Scientist: The target is a transcription factor zinc-finger domain-containing protein from Prauserella, possibly just one domain of it.

Its sequence: MSNMSDAVPCPRCHGQGVVLTAKIVRTQELIRICDECDAVWPPDADLDVRRFVDFGTYMERQGFPGLWDEIVEL

The starting antibody Fv: VH: EVQLVESGGGLVKPGGSLKLSCAASGFTSNYNYMSWVRQTPEKRLELVAHINYNGSFTYYPDTVKGRFTISRDNAKNTLYLQMSSLKSEDTAMYYCTREEPFSFAMAYWGQGTTLTVSS VL: DIVMTQSHKFMSTSVGDRVSITCKASQDIRDLLAWYQQRPGQSPKLLIYSASSRHTGVPDRFTGSGSGTDFTFTISSVQAEDLAVYYCQQAFLLPVTFGGGTKLEIK

The predicted pose of the binder on its target:
């Protein structure tokens, strides 16, 4: 479990998930991702409910699987 | 106030090499994706190379794969395109582009630099 | 690669008219579609992203619509400065690909 001060309720799913900081192993990119709905934000951006992308869509664009095995929680 | 400025274009013989540079200024974050896009004499736009914000992921279409290398130096706010084994079909205006994360759109374009490959 | 088709290479219109430019993708690209304007002698400029969202500073006479494979870009009241080539671009899969462009001529 992340530090409690770093836990952020996901604005897309109204707090059903928590937004985590993670790294995509294949690309070494830092992302923020909801552990319930898979919404992804840049690591240094405000969590705008209107400006996320789906993890599967983001990985698919690059030709990669949209599986959680592709990321490491930080 | 934000600006992208390409340089390094010119006339090169087939089989030659050339390196393009793109100086970025006025941006407050390096968390962005950058690309080189070329416009052919027929006015078609084509992606040439794409790079993520830290350089760990790059992409090249098959037409240039193995001949072109995209790189970036975030300390200098500069994007590069190293081109080798140049062909006449590489003749184009080359644009540096930048997209905001997850917008999936090239919000910023430089003025372009011209490459002519001719014997 | 995803082929983007703009069926009209040229369109002619008059100041004040409504004009629409179409773009068709060879497969479903969801709403990941952008429109660019290139005025004579200039680099492309982003107008619309995500099929229908206007980029900052773009006048509201420029609109986009569609999803899946069929997309439309509309200028509600053409101005003289809208003389340009308009390109669509899919952003769904690498390599991102552009339509062939539609040149708008103003009478």
């Amino acid at each position: 479990m992340s530090n409690m001060s770093d836990a952020v309720p996901c604005p897309r799913c109204h707090g059903q998930g928590v937004v985590l900081t993670a790294k995509i192993v294949r690309t070494q990119e830092l992302i923020r991702i909801c552990d319930e709905c898979d919404a992804v934000w840049p690591p240094d951006a405000d969590l705008d409910v209107r400006r996320f992308v789906d993890f599967g869509t983001y990985m698919e664009r690059q030709g990669f699987p949209g599986l959680w095995d592709e990321i490491v929680e930080l | 106030e934000v600006q992208l400025v390409e340089s390094g274009g010119g006339l090169v013989k087939p089989g030659g090499s050339l390196k393009l540079s793109c100086a970025a200024s006025g941006f407050t974050s390096n968390y962005n994706y950058m690309s080189w896009v070329r416009q052919t004499p027929e006015k078609r736009l084509e992606l040439v190379a794409h790079i993520n914000y830290n350089g760990s992921f790059t992409y090249y279409p098959d037409t240039v794969k193995g001949r072109f290398t995209i790189s970036r130096d975030n300390a200098k706010n500069t994007l590069y395109l190293q081109m080798s084994s140049l062909k006449s079909e590489d003749t184009a205006m080359y644009y540096c582009t930048r997209e905001e994360p997850f917008s999936f759109a090239m919000a910023y374009w430089g003025q372009g630099t011209t490459l002519t490959v001719s014997s | 690669d995803i082929v983007m088709t703009q069926s009209h290479k040229f369109m002619s219109t008059s100041v004040g008219d409504r004009v629409s430019i179409t773009c068709k993708a060879s497969q479903d690209i969801r709403d990941l579609l952008a429109w660019y304007q290139q005025r004579p002698g200039q680099s492309p400029k982003l107008l619309i992203y995500s099929a229908s969202s206007r980029h900052t500073g773009v006048p509201d006479r420029f609109t986009g619509s569609g999803s899946g494979t069929d997309f439309t870009f509309t200028i509600s009241s053409v101005q003289a400065e809208d003389l340009a080539v308009y390109y669509c671009q899919q952003a769904f899969l690498l390599p991102v690909t552009f339509g062939g462009g539609t040149k708008l001529e103003i009478k």

Where is the site?

Colleague: It spans a strand around E29, loops around P42 and V53, and a helix carrying T57, Y58, E60, R61 and Q62. Target residues have no prefix, H: and L: mark the antibody's heavy and light chains, and numbering is sequential along each chain. All structures and binding effects here are computed, not measured.

Scientist: The first step is H:F57→H + L:L94→F. H:F57, in CDR-H2, rests against T27, Q62 and F64, while L:L94, in CDR-L3, touches Q62 and shares a backbone hydrogen bond with R61. What happens?

Colleague: The predicted effect is neutral, so the starting antibody remains the working design. Histidine keeps T27 and F64, and phenylalanine keeps the backbone bond while leaning on R61. Both seem adequate substitutes.

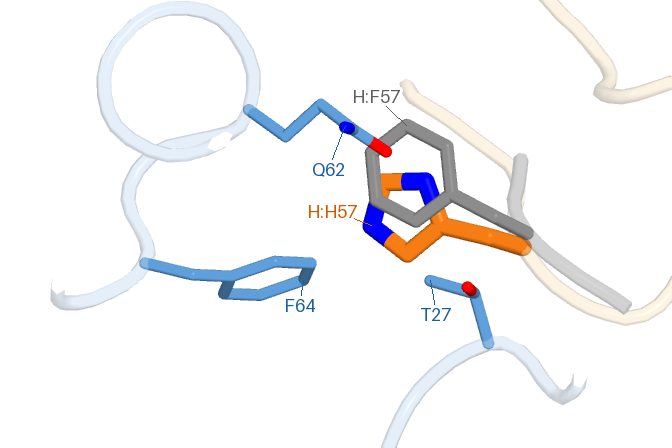
H:F57→H beside T27, Q62 and F64, with the old side chain gray, the new one orange and target residues blue. In every panel, a dashed line is a polar contact in that particular model; the text counts only contacts that most of the models share.

Scientist: What about H:F57→G, removing the ring that meets T27, Q62 and F64?

Colleague: That has a negative predicted effect, and no reliable pose emerges. Glycine probably leaves this patch uncovered and may loosen the loop.

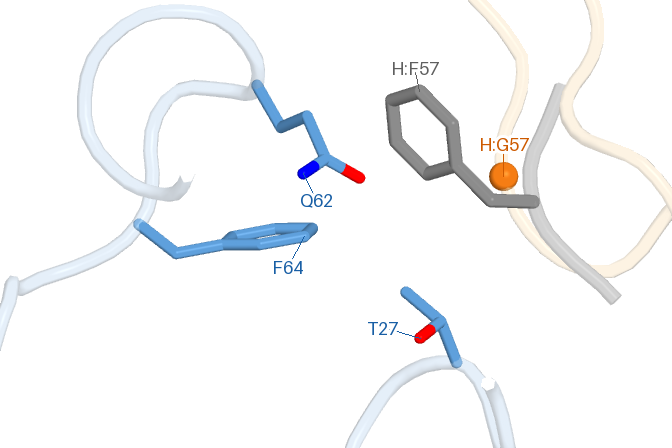
H:F57→G with target residues T27, Q62 and F64.

Scientist: Next is H:Y53→I + H:F104→L + L:V96→Y. H:Y53 lies against E29 and hydrogen-bonds to the L30 backbone, H:F104 in CDR-H3 contacts V53, Y58 and R61, and L:V96 grazes R61.

Colleague: The prediction is negative. With the complex uncertain and the edits made together, none can be singled out as the cause.

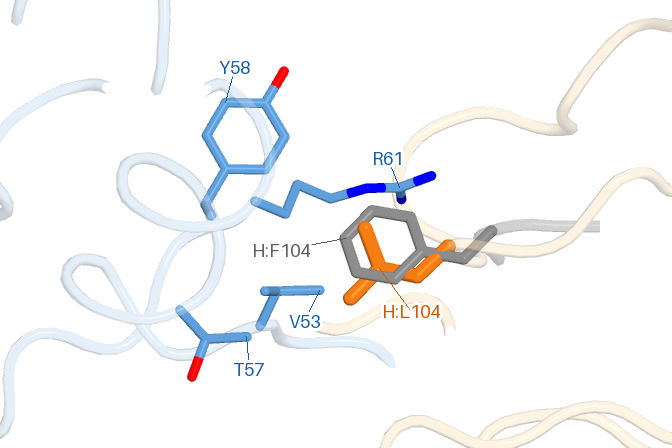
H:F104→L with V53, T57, Y58 and R61.

Scientist: And H:F104→R alone, replacing the ring against V53, Y58 and R61?

Colleague: Its predicted effect is negative. There is no dependable pose to inspect, but a positive charge plausibly suits neither the hydrophobic V53 nor the neighboring R61.

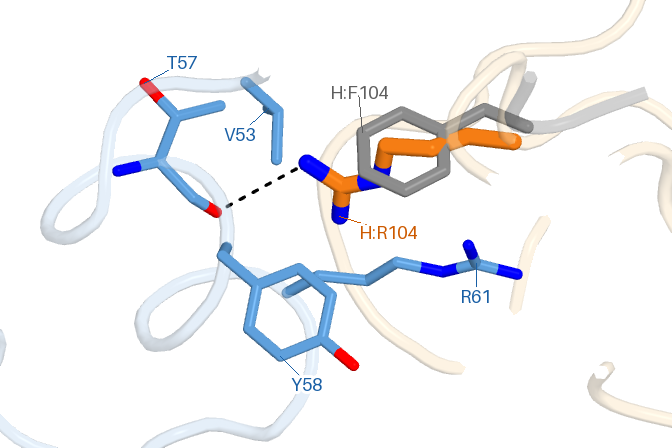
H:F104→R near V53, T57, Y58 and R61.

Scientist: How about H:P101→E + L:F92→L + L:L94→I? H:P101 sits on P42, L:F92 on E60, and L:L94 on Q62, with its backbone bonded to R61.

Colleague: The predicted effect is neutral, and the edits are dropped. Glutamate lands near the like-charged D44, leucine only brushes T57 and R61, and isoleucine touches R61 and preserves the backbone bond. The individual effects may be small or may cancel.

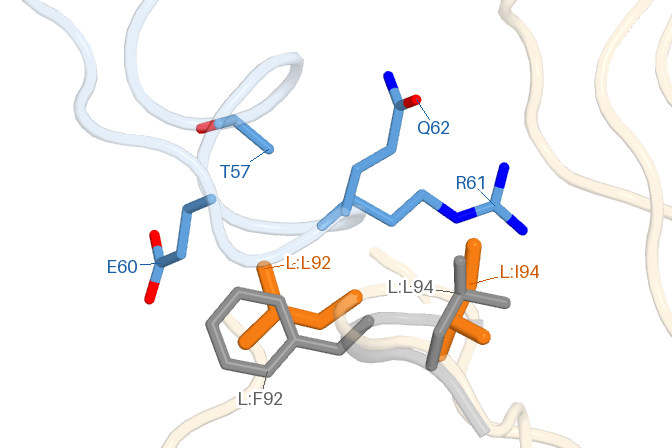
L:L94→I and L:F92→L beside T57, E60, R61 and Q62.

Scientist: Then L:L94→T, changing only that leucine beside R61 and Q62?

Colleague: It comes out negative in the predictions, with no trustworthy placement of the antibody. Since phenylalanine and isoleucine are tolerated in their combinations, threonine may be too small or too polar.

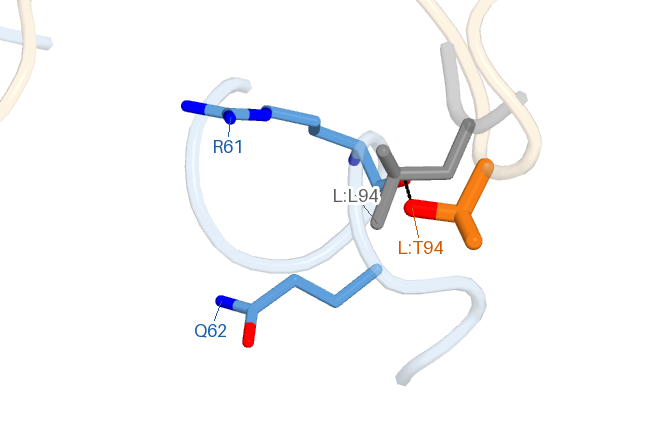
L:L94→T with R61 and Q62.

Scientist: In CDR-H1, H:S29 makes only faint contact with D44. What does H:S29→R do?

Colleague: The predicted effect is neutral, so serine stays. Arginine forms a salt bridge with D44 and a hydrogen bond to its backbone, but also approaches R51. Repulsion there may offset the attraction.

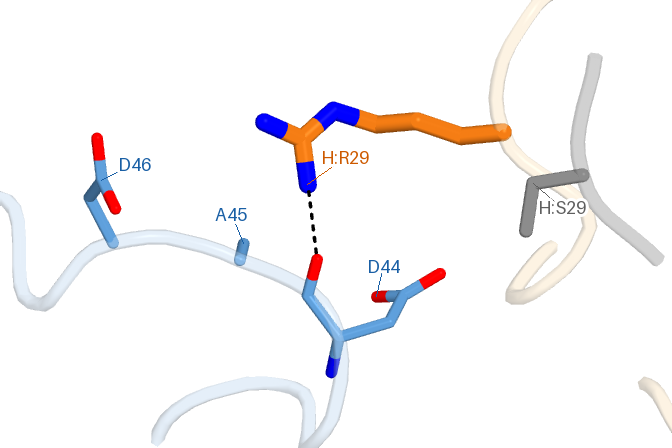
H:S29→R near D44, A45 and D46.

Scientist: Now H:N54→V + L:F92→Y. H:N54 hydrogen-bonds to the Q28 backbone, and L:F92 rests on E60.

Colleague: The predicted effect is positive, and both edits enter the working design. Valine trades the hydrogen bond for packing against Q28 and E29. Tyrosine lies against T57 and E60 and hydrogen-bonds to E60, while L:L94 gains packing on R61. A closer fit at the strand, the helix or both could explain the gain.

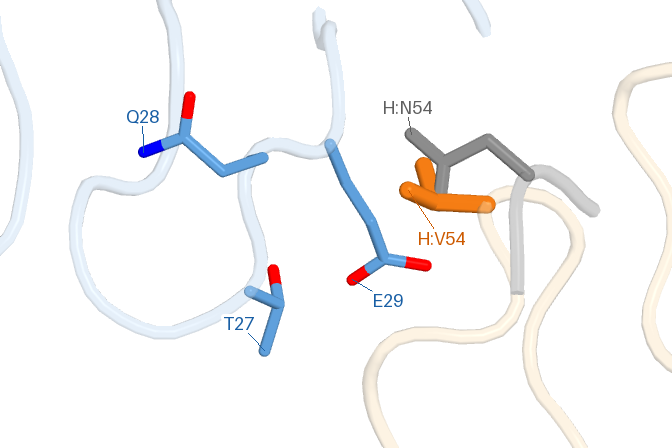
H:N54→V beside T27, Q28 and E29.

Scientist: From there, take H:S29→F + H:Y31→A + H:Y53→T. H:S29 now hydrogen-bonds to D44, H:Y31 covers P43 and D44, and H:Y53 meets E29 and the L30 backbone.

Colleague: The prediction is strongly negative, and the pose is unresolved. Losing both tyrosine rings probably strips away useful packing, although a bulky phenylalanine near D44 could also contribute.

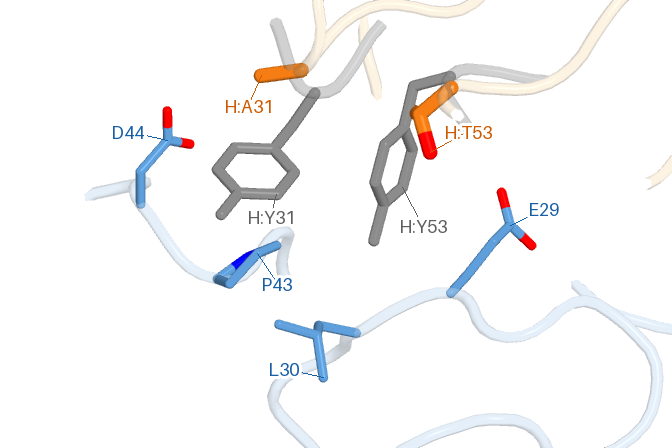
H:Y53→T and H:Y31→A laid onto the earlier design's pose, with E29, L30, P43 and D44.

Scientist: H:E99, in CDR-H3, forms a salt bridge with R61. What comes of H:E99→L?

Colleague: A negative predicted effect. Leucine finds no stable contact with the target, H:F104 loses V53 and Y58, and L:Y92 loses T57. New contacts from H:Y33 and the H:F102 backbone apparently fail to compensate, suggesting that the charge pair helps seat the loop against the helix.

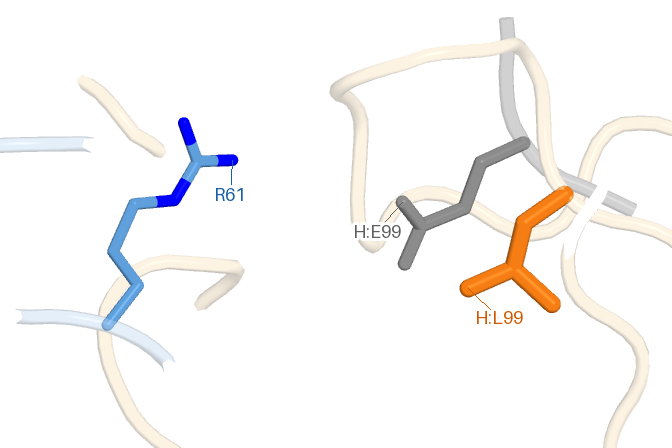
H:E99→L with target residue R61.

Scientist: And H:F57→M + H:E99→Y? In the working design, H:F57 touches Q62 and F64, and H:E99 pairs with R61.

Colleague: Here the predicted effect is negative too. Methionine reaches T27 and F64, but tyrosine has no lasting partner. The L:A91 backbone loses its hydrogen bond to R61, and some packing on T57 and Y58 goes. The missing salt bridge is a likely cause, though methionine's share is unknown.

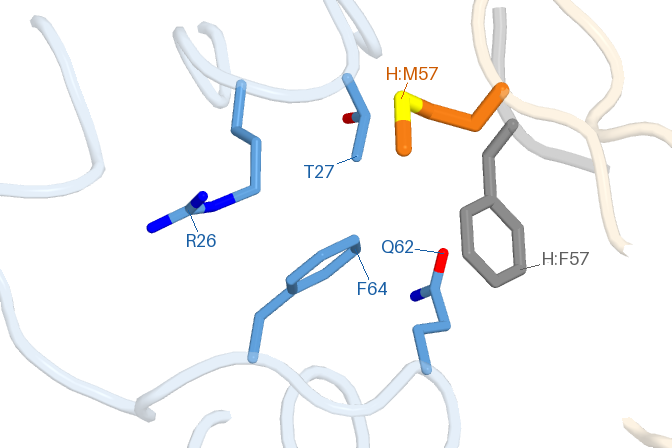
H:F57→M among R26, T27, Q62 and F64.

Scientist: What about H:P101→I, where the proline sits against P42?

Colleague: This step has a positive predicted effect and is carried forward. Isoleucine keeps P42 and also reaches Y58. Elsewhere, L:L94 picks up Q62, while H:F102 gives up W41 and P42. A branched hydrophobic side chain seems to bridge the target's loop and helix better than proline does.

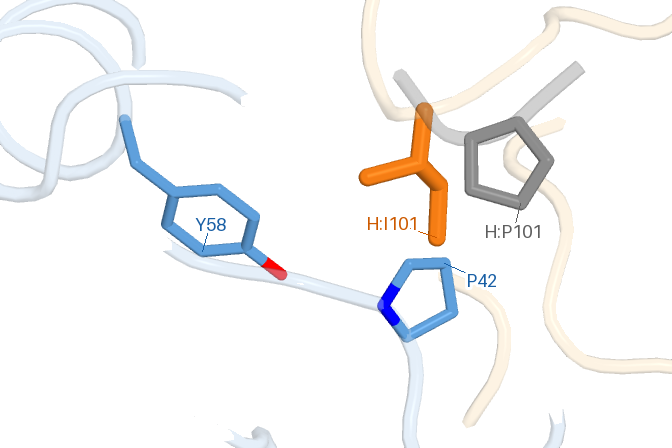
H:P101→I with P42 and Y58.

Scientist: Next comes H:Y33→S + H:F104→L + L:Y92→L. H:Y33 hydrogen-bonds to E29 and Y58 and leans on Y58. H:F104 contacts V53, Y58 and R61, and L:Y92 touches T57 and hydrogen-bonds to E60.

Colleague: Together their predicted effect is positive, so all three join the working design. H:L104 keeps V53 and R61 and adds a hydrogen bond from its backbone to R61. H:S33 merely skims Y58, as L:L92 does R61. H:I101 gains V53 and L:L32 gains T57, while H:N52 loses its bond to E29 and L:L93 leaves E60.

The contacts alone don't explain the gain. Smaller side chains may let the loops settle differently, and since H:F104→L also appears in a negative step, its value may depend on the residues around it.

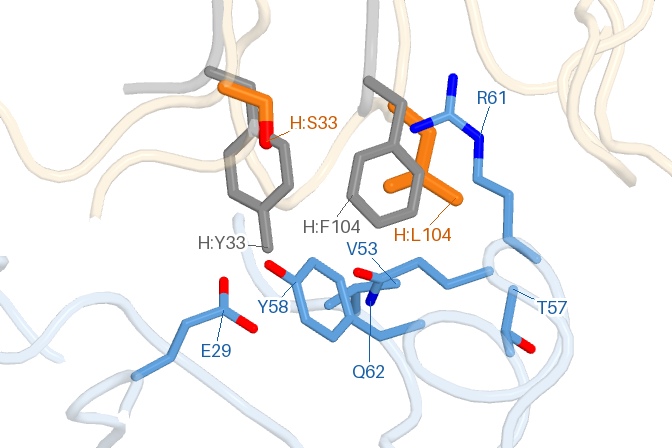
H:F104→L and H:Y33→S with E29, V53, Y58 and R61.

Scientist: H:E100 forms a salt bridge with R51 in this design. How does H:E100→I fare?

Colleague: The predicted effect is strongly negative. Isoleucine holds no steady contact, H:E99 loses its bridge to R61, and H:I101 loses V53 and Y58, though H:V54 and H:F102 gain some packing. The glutamate probably helps position the whole of CDR-H3.

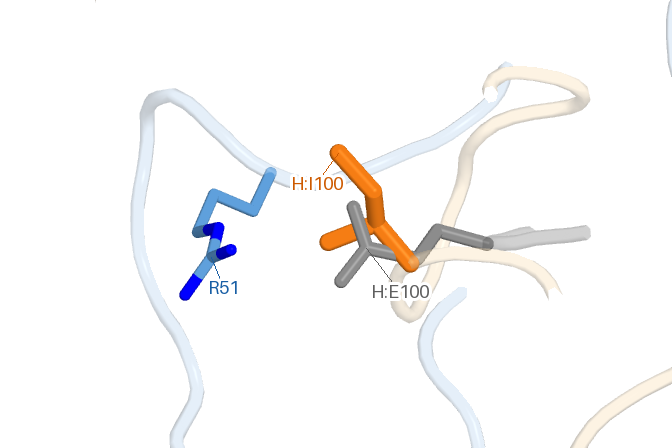
H:E100→I with target residue R51.

Scientist: And L:L32→F + L:L94→Q? L:L32, in CDR-L1, touches T57, while L:L94 lies against R61 and Q62 and bonds to the R61 backbone.

Colleague: The predictions show a large negative effect. Phenylalanine still meets T57, but glutamine scarcely reaches R61 and the backbone bond is gone. Given the threonine result, a polar residue at L:94 is the likelier cause, although this step doesn't isolate it.

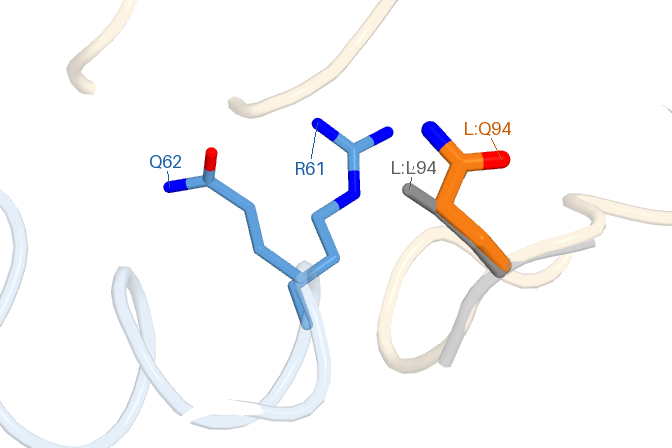
L:L94→Q beside R61 and Q62.

Scientist: Which design is best overall?

Colleague: The one carrying H:Y33→S + H:N54→V + H:P101→I + H:F104→L + L:F92→L, with L:92 passing through tyrosine on the way. Relative to the start, the predicted effect is strongly positive, and the interface is modelled with confidence.

Its sequence: VH: EVQLVESGGGLVKPGGSLKLSCAASGFTSNYNSMSWVRQTPEKRLELVAHINYVGSFTYYPDTVKGRFTISRDNAKNTLYLQMSSLKSEDTAMYYCTREEIFSLAMAYWGQGTTLTVSS VL: DIVMTQSHKFMSTSVGDRVSITCKASQDIRDLLAWYQQRPGQSPKLLIYSASSRHTGVPDRFTGSGSGTDFTFTISSVQAEDLAVYYCQQALLLPVTFGGGTKLEIK

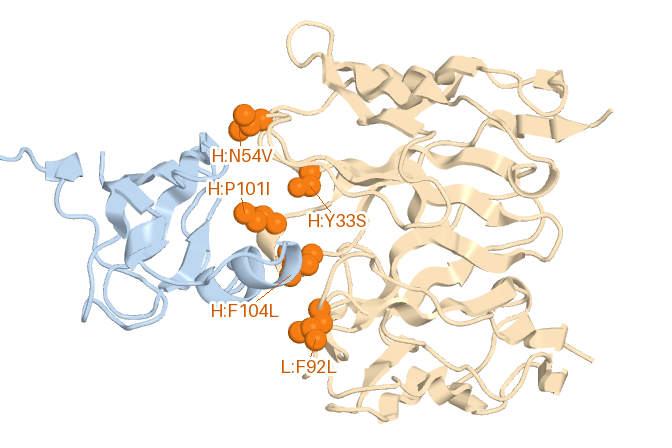
The final complex, with the target pale blue, the binder pale orange and side chains that differ from the start as orange spheres.

Scientist: So what does this target want from a binder?

Colleague: The predictions favor a CDR-H3 that combines acidic and hydrophobic side chains. H:E99 and H:E100 pair with R61 and R51, and isoleucine at H:101 spans P42, V53 and Y58. Each of these has support from an isolated edit. Beside them, H:F102 lies on R51 and F52, and a hydrophobic H:104 covers V53 and R61.

R61 is the hub, also hydrogen-bonding to the backbones of H:L104, L:A91 and L:L94. Nearby, the predictions favor a sizable hydrophobic residue at L:94 and a ring at H:57 against F64. The tyrosines at H:31 and H:53, valine at H:54 and smaller residues at H:33, H:104 and L:92 look useful too, but only on evidence from combined edits.

They disfavor replacing either of those glutamates with an uncharged residue, and putting glycine at H:57, arginine at H:104 or a polar side chain at L:94. An extra salt bridge need not improve predicted binding when it also brings like charges together.